# Side-chain swaps in a minibinder against TusB

The target was the sulfurtransferase TusB from Gammaproteobacteria.

Target sequence: MLYIINKSHTDNLALSKCLQTASATDVVLLIEHAVYAALELSQSPLTAMAGSAVTVYALSPDMQARGVQQAACLDFIQYVDYAGFVELVAANQPIRSCF

Starting binder sequence: SRYFNQAVVEFLLYNQDQVIENRGDPGKVASYKQRARDFAGEVKRKLGDRDPAFVALIDQMMKEIEAA

Here is the predicted structure of the unmutated complex.
């Protein structure tokens, strides 16, 4: 399953709830304000995912728009542009948008 | 393939809703329109000539988003 999260982890619990239900084959994509959860020092729910089989991506255009530097992110975060976003949608069915 | 098309439609509809909800904020409107445009462009690039009816639907949805 692909989980798409758009809200900051400080604004609601969508990311935390998603991580409680995600399995080892699931993929998480952070878009919009949710990209702040990729920051190592943000007290993100993602810090518990180190060594997990759940793959976490951040949309790099949204990171750039917000000044989120990859070097400041958790080391297991992966990055996609819009082409990569479309490939994730194609490869990871079904999709759950947590907007 | 049907799951893919459904997900594409859902994301474009989400952006359309955000354009409408944020119509008092030109910066957010422009941002959601640009996001939809970039996403749709990459979908059409992936599809190529394989699904012209779905490409036509995407084009119609983008016209509505741009006009909102």
């Amino acid at each position: 399953m692909l989980y798409i999260i758009n809200k900051s982890h400080t604004d609601n619990l969508a990311l935390s709830k998603c991580l409680q239900t995600a399995s080892a084959t699931d993929v998480v994509l952070l878009i919009e304000h949710a990209v702040y959860a990729a920051l190592e020092l943000s007290q993100s729910p993602l810090t518990a995912m180190a060594g997990s089989a759940v793959t976490v991506y951040a949309l790099s255009p949204d990171m750039q728009a917000r000044g989120v530097q990859q070097a400041a992110c958790l080391d297991f975060i992966q990055y996609v542009d819009y082409a990569g976003f479309v490939e994730l949608v194609a490869a990871n069915q079904p999709i759950r948008s947590c907007f | 393939s049907r799951y893919f098309n459904q997900a594409v439609v859902e994301f474009l509809l989400y952006n359309q809703d955000q354009v409408i909800e944020n119509r008092g904020d030109p910066g957010k409107v422009a941002s959601y329109k640009q996001r939809a445009r970039d996403f749709a462009g990459e979908v059409k690039r992936k599809l190529g000539d394989r699904d012209p009816a779905f490409v036509a639907l995407i084009d119609q949805m983008m016209k509505e988003i741009e006009a909102a």

All structures and binding effects were computed rather than measured, and should be read as predictions.

## Phenylalanine 4 to proline and glutamate 42 to arginine

Swapping binder phenylalanine 4 to proline and glutamate 42 to arginine seemed to hurt predicted binding severely. In the parent, Phe4 lay against target Val86, Val89 and Ala90, and Glu42 against target Tyr82 and Ala83. The mutant could not be placed reliably. Proline may have removed hydrophobic contact and disturbed the first helix, but the two swaps were not tested separately.

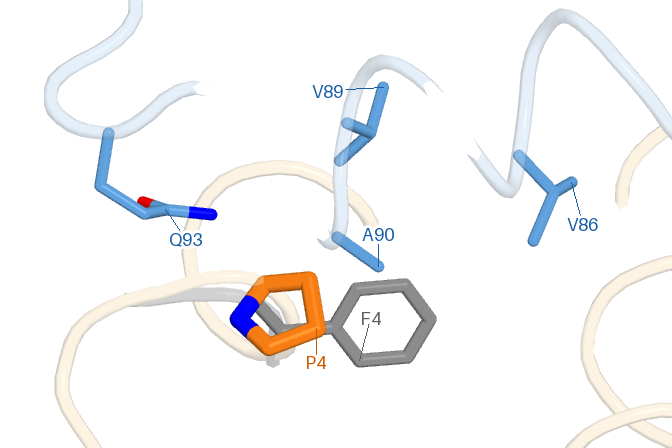
Phenylalanine 4 to proline, overlaid on the parent's pose, with the old side chain gray, the new one orange and target Val86, Val89, Ala90 and Gln93 blue. Dashes in these pictures mark polar contacts in a single prediction; the discussion ignores those that don't recur across predictions.

## Tyrosine 14 to aspartate and phenylalanine 39 to aspartate

According to the structural model, changing tyrosine 14 and phenylalanine 39 to aspartate greatly decreased binding. Tyr14 had hydrogen-bonded to target Asn6 and Glu32 and touched Phe99, while Phe39 had covered target Tyr82, Phe85 and Val86. No dependable complex emerged. Carboxylates were probably poor replacements for rings beside an acidic residue and a hydrophobic patch.

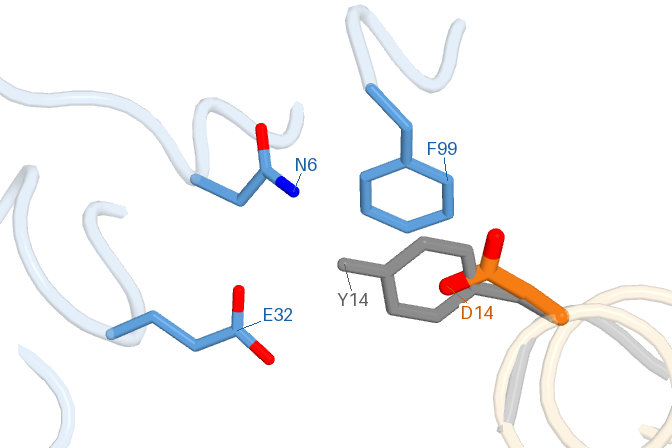
Tyrosine 14 to aspartate, overlaid on the parent's pose, with target Asn6, Glu32 and Phe99.

## Tyrosine 32 to histidine and glutamate 42 to valine

The main effect of tyrosine 32 to histidine with glutamate 42 to valine was a weaker predicted interaction. Binder Tyr32 had rested on target Glu32 and hydrogen-bonded to it, and binder Glu42 had met target Tyr82 and Ala83. The mutant's position on the target was uncertain, and neither swap could be blamed alone.

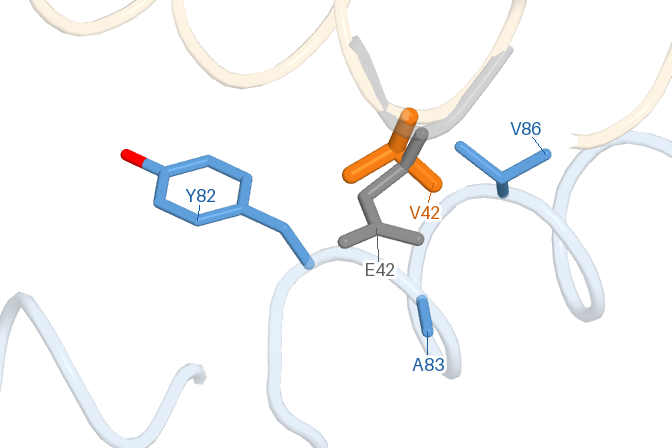
Glutamate 42 to valine, with target Tyr82, Ala83 and Val86.

## Glutamate 42 to tyrosine

When glutamate 42 to tyrosine was modeled, the complex was strongly destabilized. Glu42, on the binder's second helix, had sat against target Tyr82 and Ala83. The mutant gave no trustworthy contacts, but a side chain as large and rigid as tyrosine may have lacked room against this target helix.

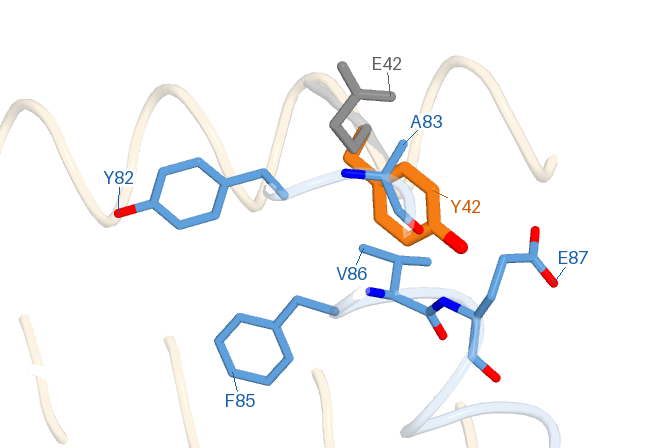
Glutamate 42 to tyrosine, overlaid on the parent's pose, with target Tyr82, Ala83, Phe85, Val86 and Glu87.

## Alanine 7 to proline, glutamate 42 to glutamine and valine 43 to alanine

All told, the mutant combining alanine 7 to proline, glutamate 42 to glutamine and valine 43 to alanine was predicted to bind far more weakly. Ala7 had touched target Ile95, Glu42 target Tyr82 and Ala83, and Val43 target Val86. The new arrangement was unresolved. A proline within the first helix and reduced coverage of Val86 were both plausible causes.

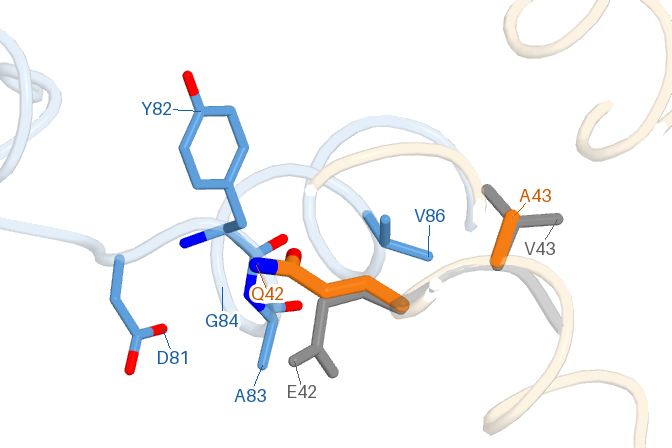
Glutamate 42 to glutamine and valine 43 to alanine, overlaid on the parent's pose, with target Tyr82, Ala83 and Val86.

## Tyrosine 14 to lysine and glutamate 42 to valine

Swapping tyrosine 14 to lysine and glutamate 42 to valine appeared to do great harm to computed binding. The parent's contacts, from Tyr14 to target Asn6, Glu32 and Phe99 and from Glu42 to target Tyr82 and Ala83, gave way to an ill-defined complex. Lysine could in principle pair with target Glu32, but any such attraction apparently failed to offset the combined changes.

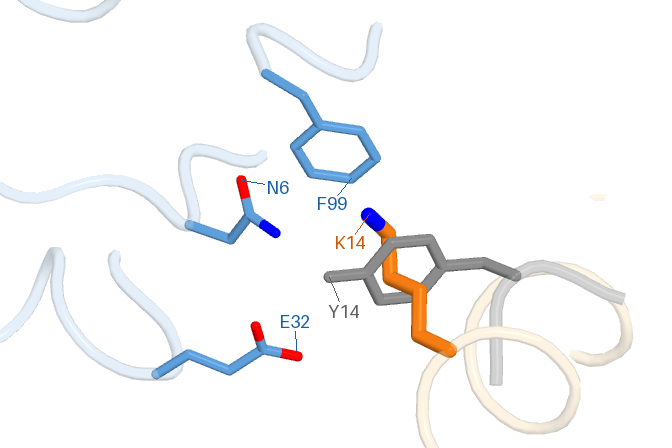
Tyrosine 14 to lysine, with target Asn6, Glu32 and Phe99.

## Arginine 35 to lysine

According to the structural model, arginine 35 to lysine increased binding. Arg35, on the second helix, had formed salt bridges with target Glu32 and Asp62. Lys35 kept the bridge to Asp62, still leaned on Glu32, and added packing and a hydrogen bond with target Tyr82. The smaller cation may have fitted better between the acidic residues and the ring. This mutant became the parent.

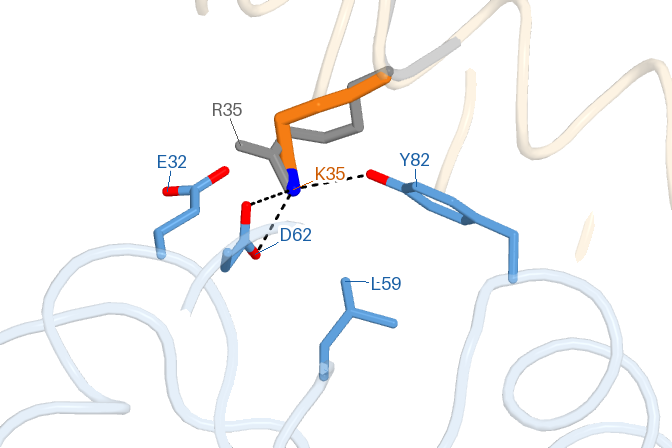
Arginine 35 to lysine, with target Glu32, Leu59, Asp62 and Tyr82.

## Phenylalanine 39 to valine

The key point about phenylalanine 39 to valine was that it sharply weakened the predicted interaction. Phe39 had reached from the second helix across target Tyr82, Phe85 and Val86, and the mutant had no credible docked position. Valine retained hydrophobic character, so the loss suggested that this patch also needed the ring's reach and surface area.

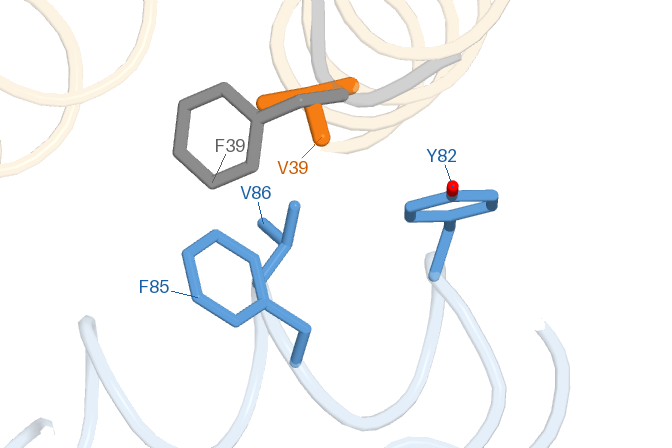
Phenylalanine 39 to valine, with target Tyr82, Phe85 and Val86.

## Tyrosine 14 to serine

When tyrosine 14 to serine was modeled, the complex was heavily destabilized. In this parent, Tyr14 lay against target Glu32 and Phe99 and hydrogen-bonded to Glu32. The mutant's contacts could not be assigned. Serine kept a hydroxyl but was probably too short to reach these loop residues, and it offered no ring to set against Phe99.

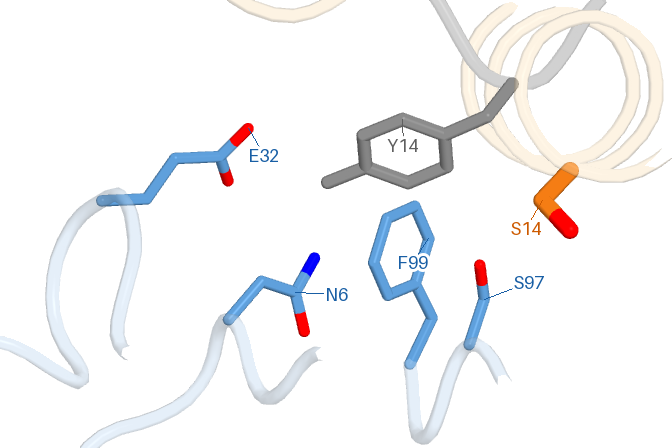
Tyrosine 14 to serine, with target Asn6, Glu32, Ser97 and Phe99.

## Serine 1 to leucine

Overall, the serine 1 to leucine mutant was expected to bind more weakly. Both side chains, at the binder's amino terminus, only grazed target Gln93, so the contacts did not explain the result.

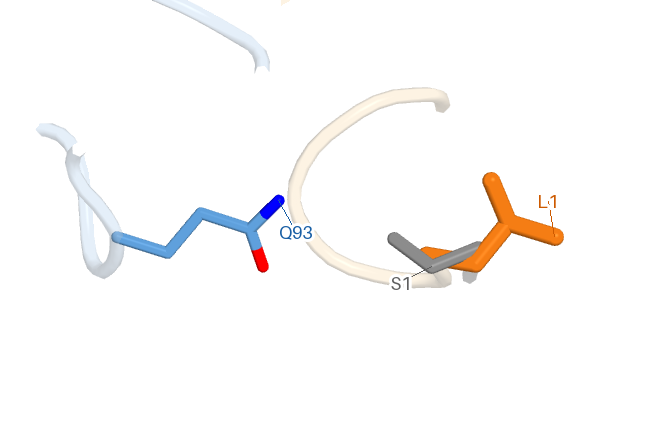
Serine 1 to leucine, with target Gln93.

## Lysine 35 to phenylalanine

Swapping lysine 35 to phenylalanine seemed to hurt modeled binding badly. Lys35 had paired with target Asp62, hydrogen-bonded to Tyr82 and lain along Glu32 and Tyr82. No reliable geometry was obtained for the mutant. A phenyl ring could supply neither polar interaction, and this acidic site probably favored a flexible cation.

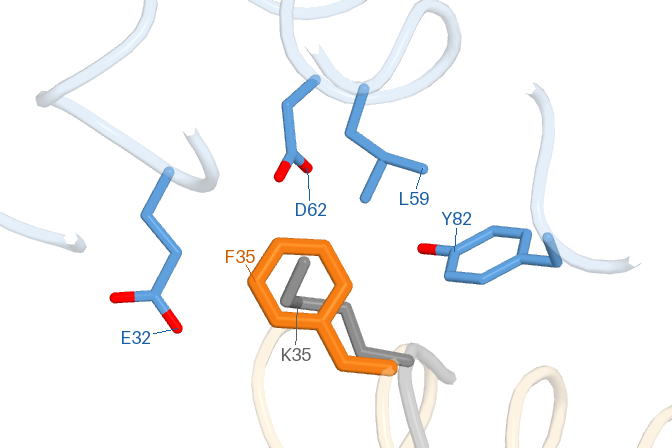
Lysine 35 to phenylalanine, with target Glu32, Leu59, Asp62 and Tyr82.

## Tyrosine 32 to phenylalanine and glutamate 42 to alanine

In the structural model, tyrosine 32 to phenylalanine with glutamate 42 to alanine increased binding. Without the hydroxyl, binder Phe32 lost the hydrogen bond to target Glu32 and merely brushed it. Ala42 kept contact with target Tyr82 but not Ala83. Elsewhere, binder Phe11 gained contact with target Ile31. Since both swapped positions lost contacts, the benefit may have come from a small resettling of the interface. Both swaps were carried forward.

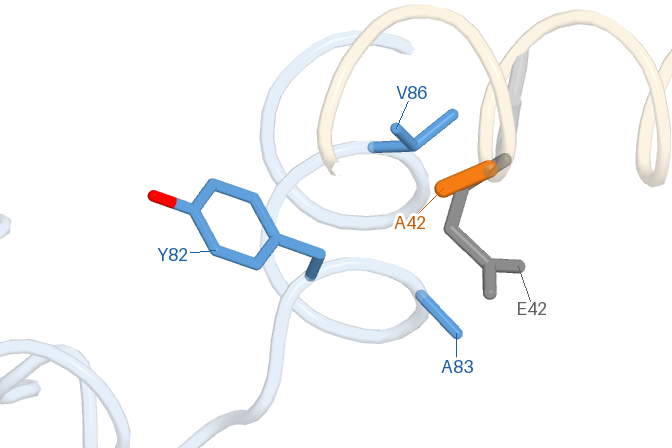
Glutamate 42 to alanine, with target Tyr82, Ala83 and Val86.

## Phenylalanine 11 to tyrosine

The main result of phenylalanine 11 to tyrosine was a stronger predicted interaction. Phe11, on the first helix, had contacted target Ile31 and Phe85, and Tyr11 extended this to Tyr82 and Phe99. Binder Lys35 regained its salt bridge with target Glu32 and exchanged its hydrogen bond to Tyr82 for packing, although it also approached the like-charged target Arg66. Binder Tyr14 lost its hydrogen bond to target Glu32. Broader aromatic contact and the restored bridge probably outweighed these costs, and the mutant became the parent.

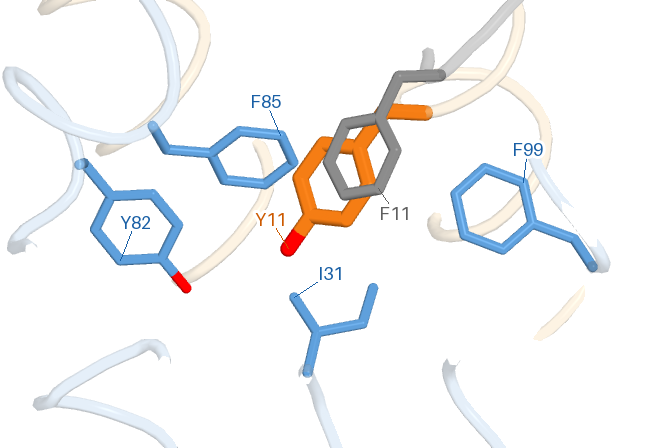
Phenylalanine 11 to tyrosine, with target Ile31, Tyr82, Phe85 and Phe99.

## Lysine 46 to glutamate

When lysine 46 to glutamate was modeled, the complex was destabilized. Lys46, on the second helix, had run along target Val86, Glu87 and Ala90 and formed a salt bridge with Glu87. Glu46 retained only the Val86 contact. Beyond removing the bridge, the swap put a negative charge near Glu87, which may have been repulsive.

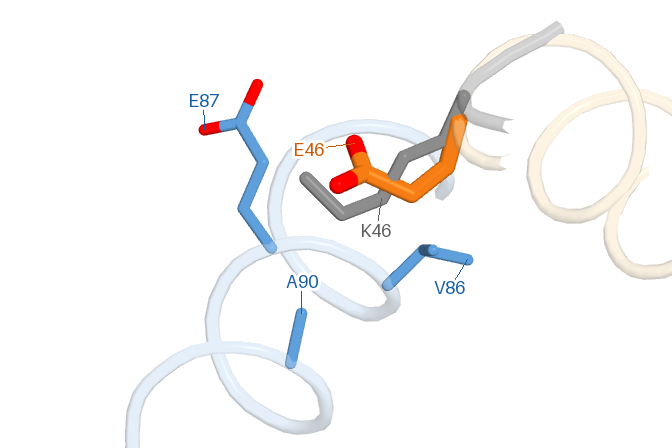
Lysine 46 to glutamate, with target Val86, Glu87 and Ala90.

## Alanine 7 to leucine, aspartate 38 to isoleucine and alanine 42 to glutamate

All told, the mutant with alanine 7 to leucine, aspartate 38 to isoleucine and alanine 42 to glutamate was predicted to bind more strongly. Ala7 had reached only target Ile95, whereas Leu7 also met Ile4, Val89 and Phe99. Ile38 lay against target Tyr82, as aspartate had, and the restored Glu42 added target Ala83 and Val86 to its Tyr82 contact. Binder Glu10 gained a hydrogen bond to target Ser97. Leucine plausibly filled a hydrophobic hollow, but its contribution was not isolated. All three swaps entered the parent.

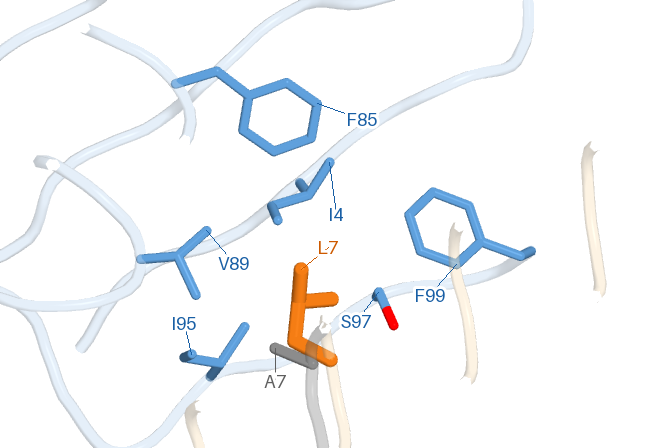
Alanine 7 to leucine, with target Ile4, Phe85, Val89, Ile95, Ser97 and Phe99.

## Glutamate 10 to aspartate and glutamate 42 to histidine

Swapping glutamate 10 to aspartate and glutamate 42 to histidine seemed to matter little for predicted binding. The shorter Asp10 stayed against target Phe99 but lost the hydrogen bond to Ser97. His42 touched target Tyr82 and Ala83 but not Val86, and binder Tyr11 lost contact with Tyr82. These contacts appeared dispensable, unless the swaps offset each other. The parent was retained.

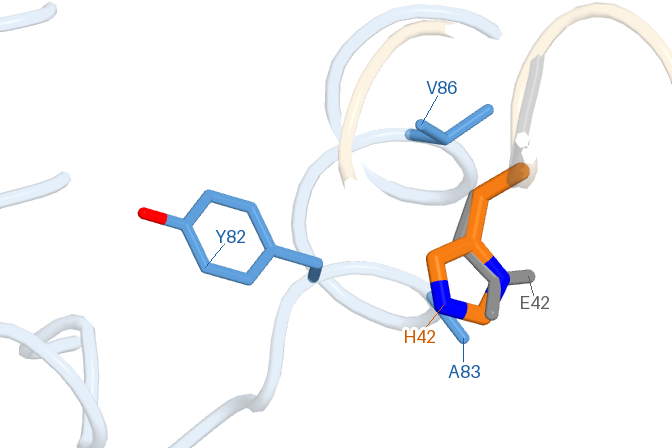
Glutamate 42 to histidine, with target Tyr82, Ala83 and Val86.

## Lysine 46 to leucine

According to the structural model, lysine 46 to leucine left binding essentially unaffected. Leu46 remained against target Val86 but gave up the packing and salt bridge with Glu87. The bridge therefore looked replaceable, and the earlier penalty for glutamate more likely reflected its negative charge. The parent was again kept.

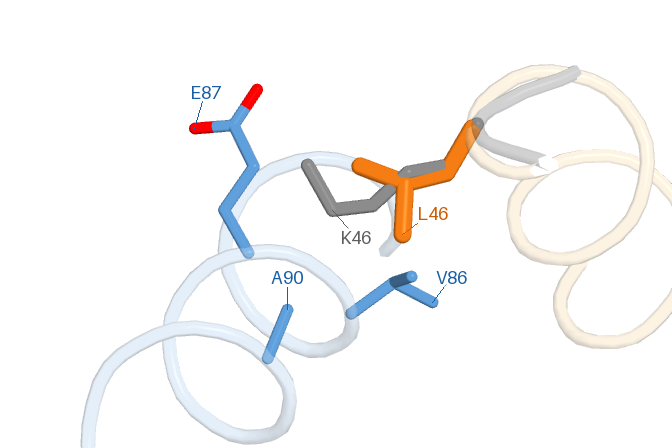
Lysine 46 to leucine, with target Val86, Glu87 and Ala90.

## The final design and the target's preferences

The best design came from the triple swap at positions 7, 38 and 42, and was predicted to bind far better than the start, with a confidently modeled interface. It carried alanine 7 to leucine, phenylalanine 11 to tyrosine, tyrosine 32 to phenylalanine, arginine 35 to lysine and aspartate 38 to isoleucine. Position 42 had returned to glutamate.

Final binder sequence: SRYFNQLVVEYLLYNQDQVIENRGDPGKVASFKQKARIFAGEVKRKLGDRDPAFVALIDQMMKEIEAA

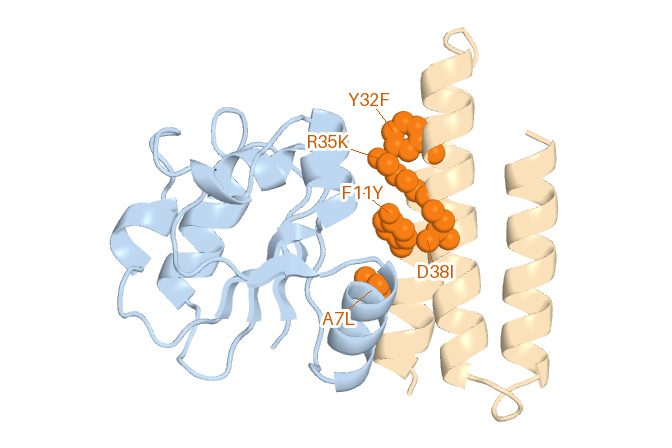
The final complex, with the target pale blue, the binder pale orange and side chains that differ from the start as orange spheres.

The predictions favored a binder whose two interface helices covered the target's hydrophobic surface with large side chains. On the first helix, Phe4 lay over target Val86, Val89 and Ala90, Leu7 reached target Ile4, Val89, Ile95 and Phe99, and tyrosine was preferred to phenylalanine at position 11. Single swaps most clearly supported aromatic rings at position 14, against target Glu32 and Phe99, and at position 39, against target Tyr82, Phe85 and Val86. Position 35 called for a cation near target Glu32 and Asp62, with lysine ahead of arginine.

Other binder sites were more tolerant. Position 42 accommodated glutamate and, alongside other swaps, alanine or histidine. Position 46 accepted lysine or leucine, and position 32 did without its hydroxyl. The predictions argued against small side chains at 14 and 39, phenylalanine at 35, tyrosine at 42, a negative charge at 46 and leucine at 1. Prolines in the first helix also appeared best avoided, although they were tested only in combination.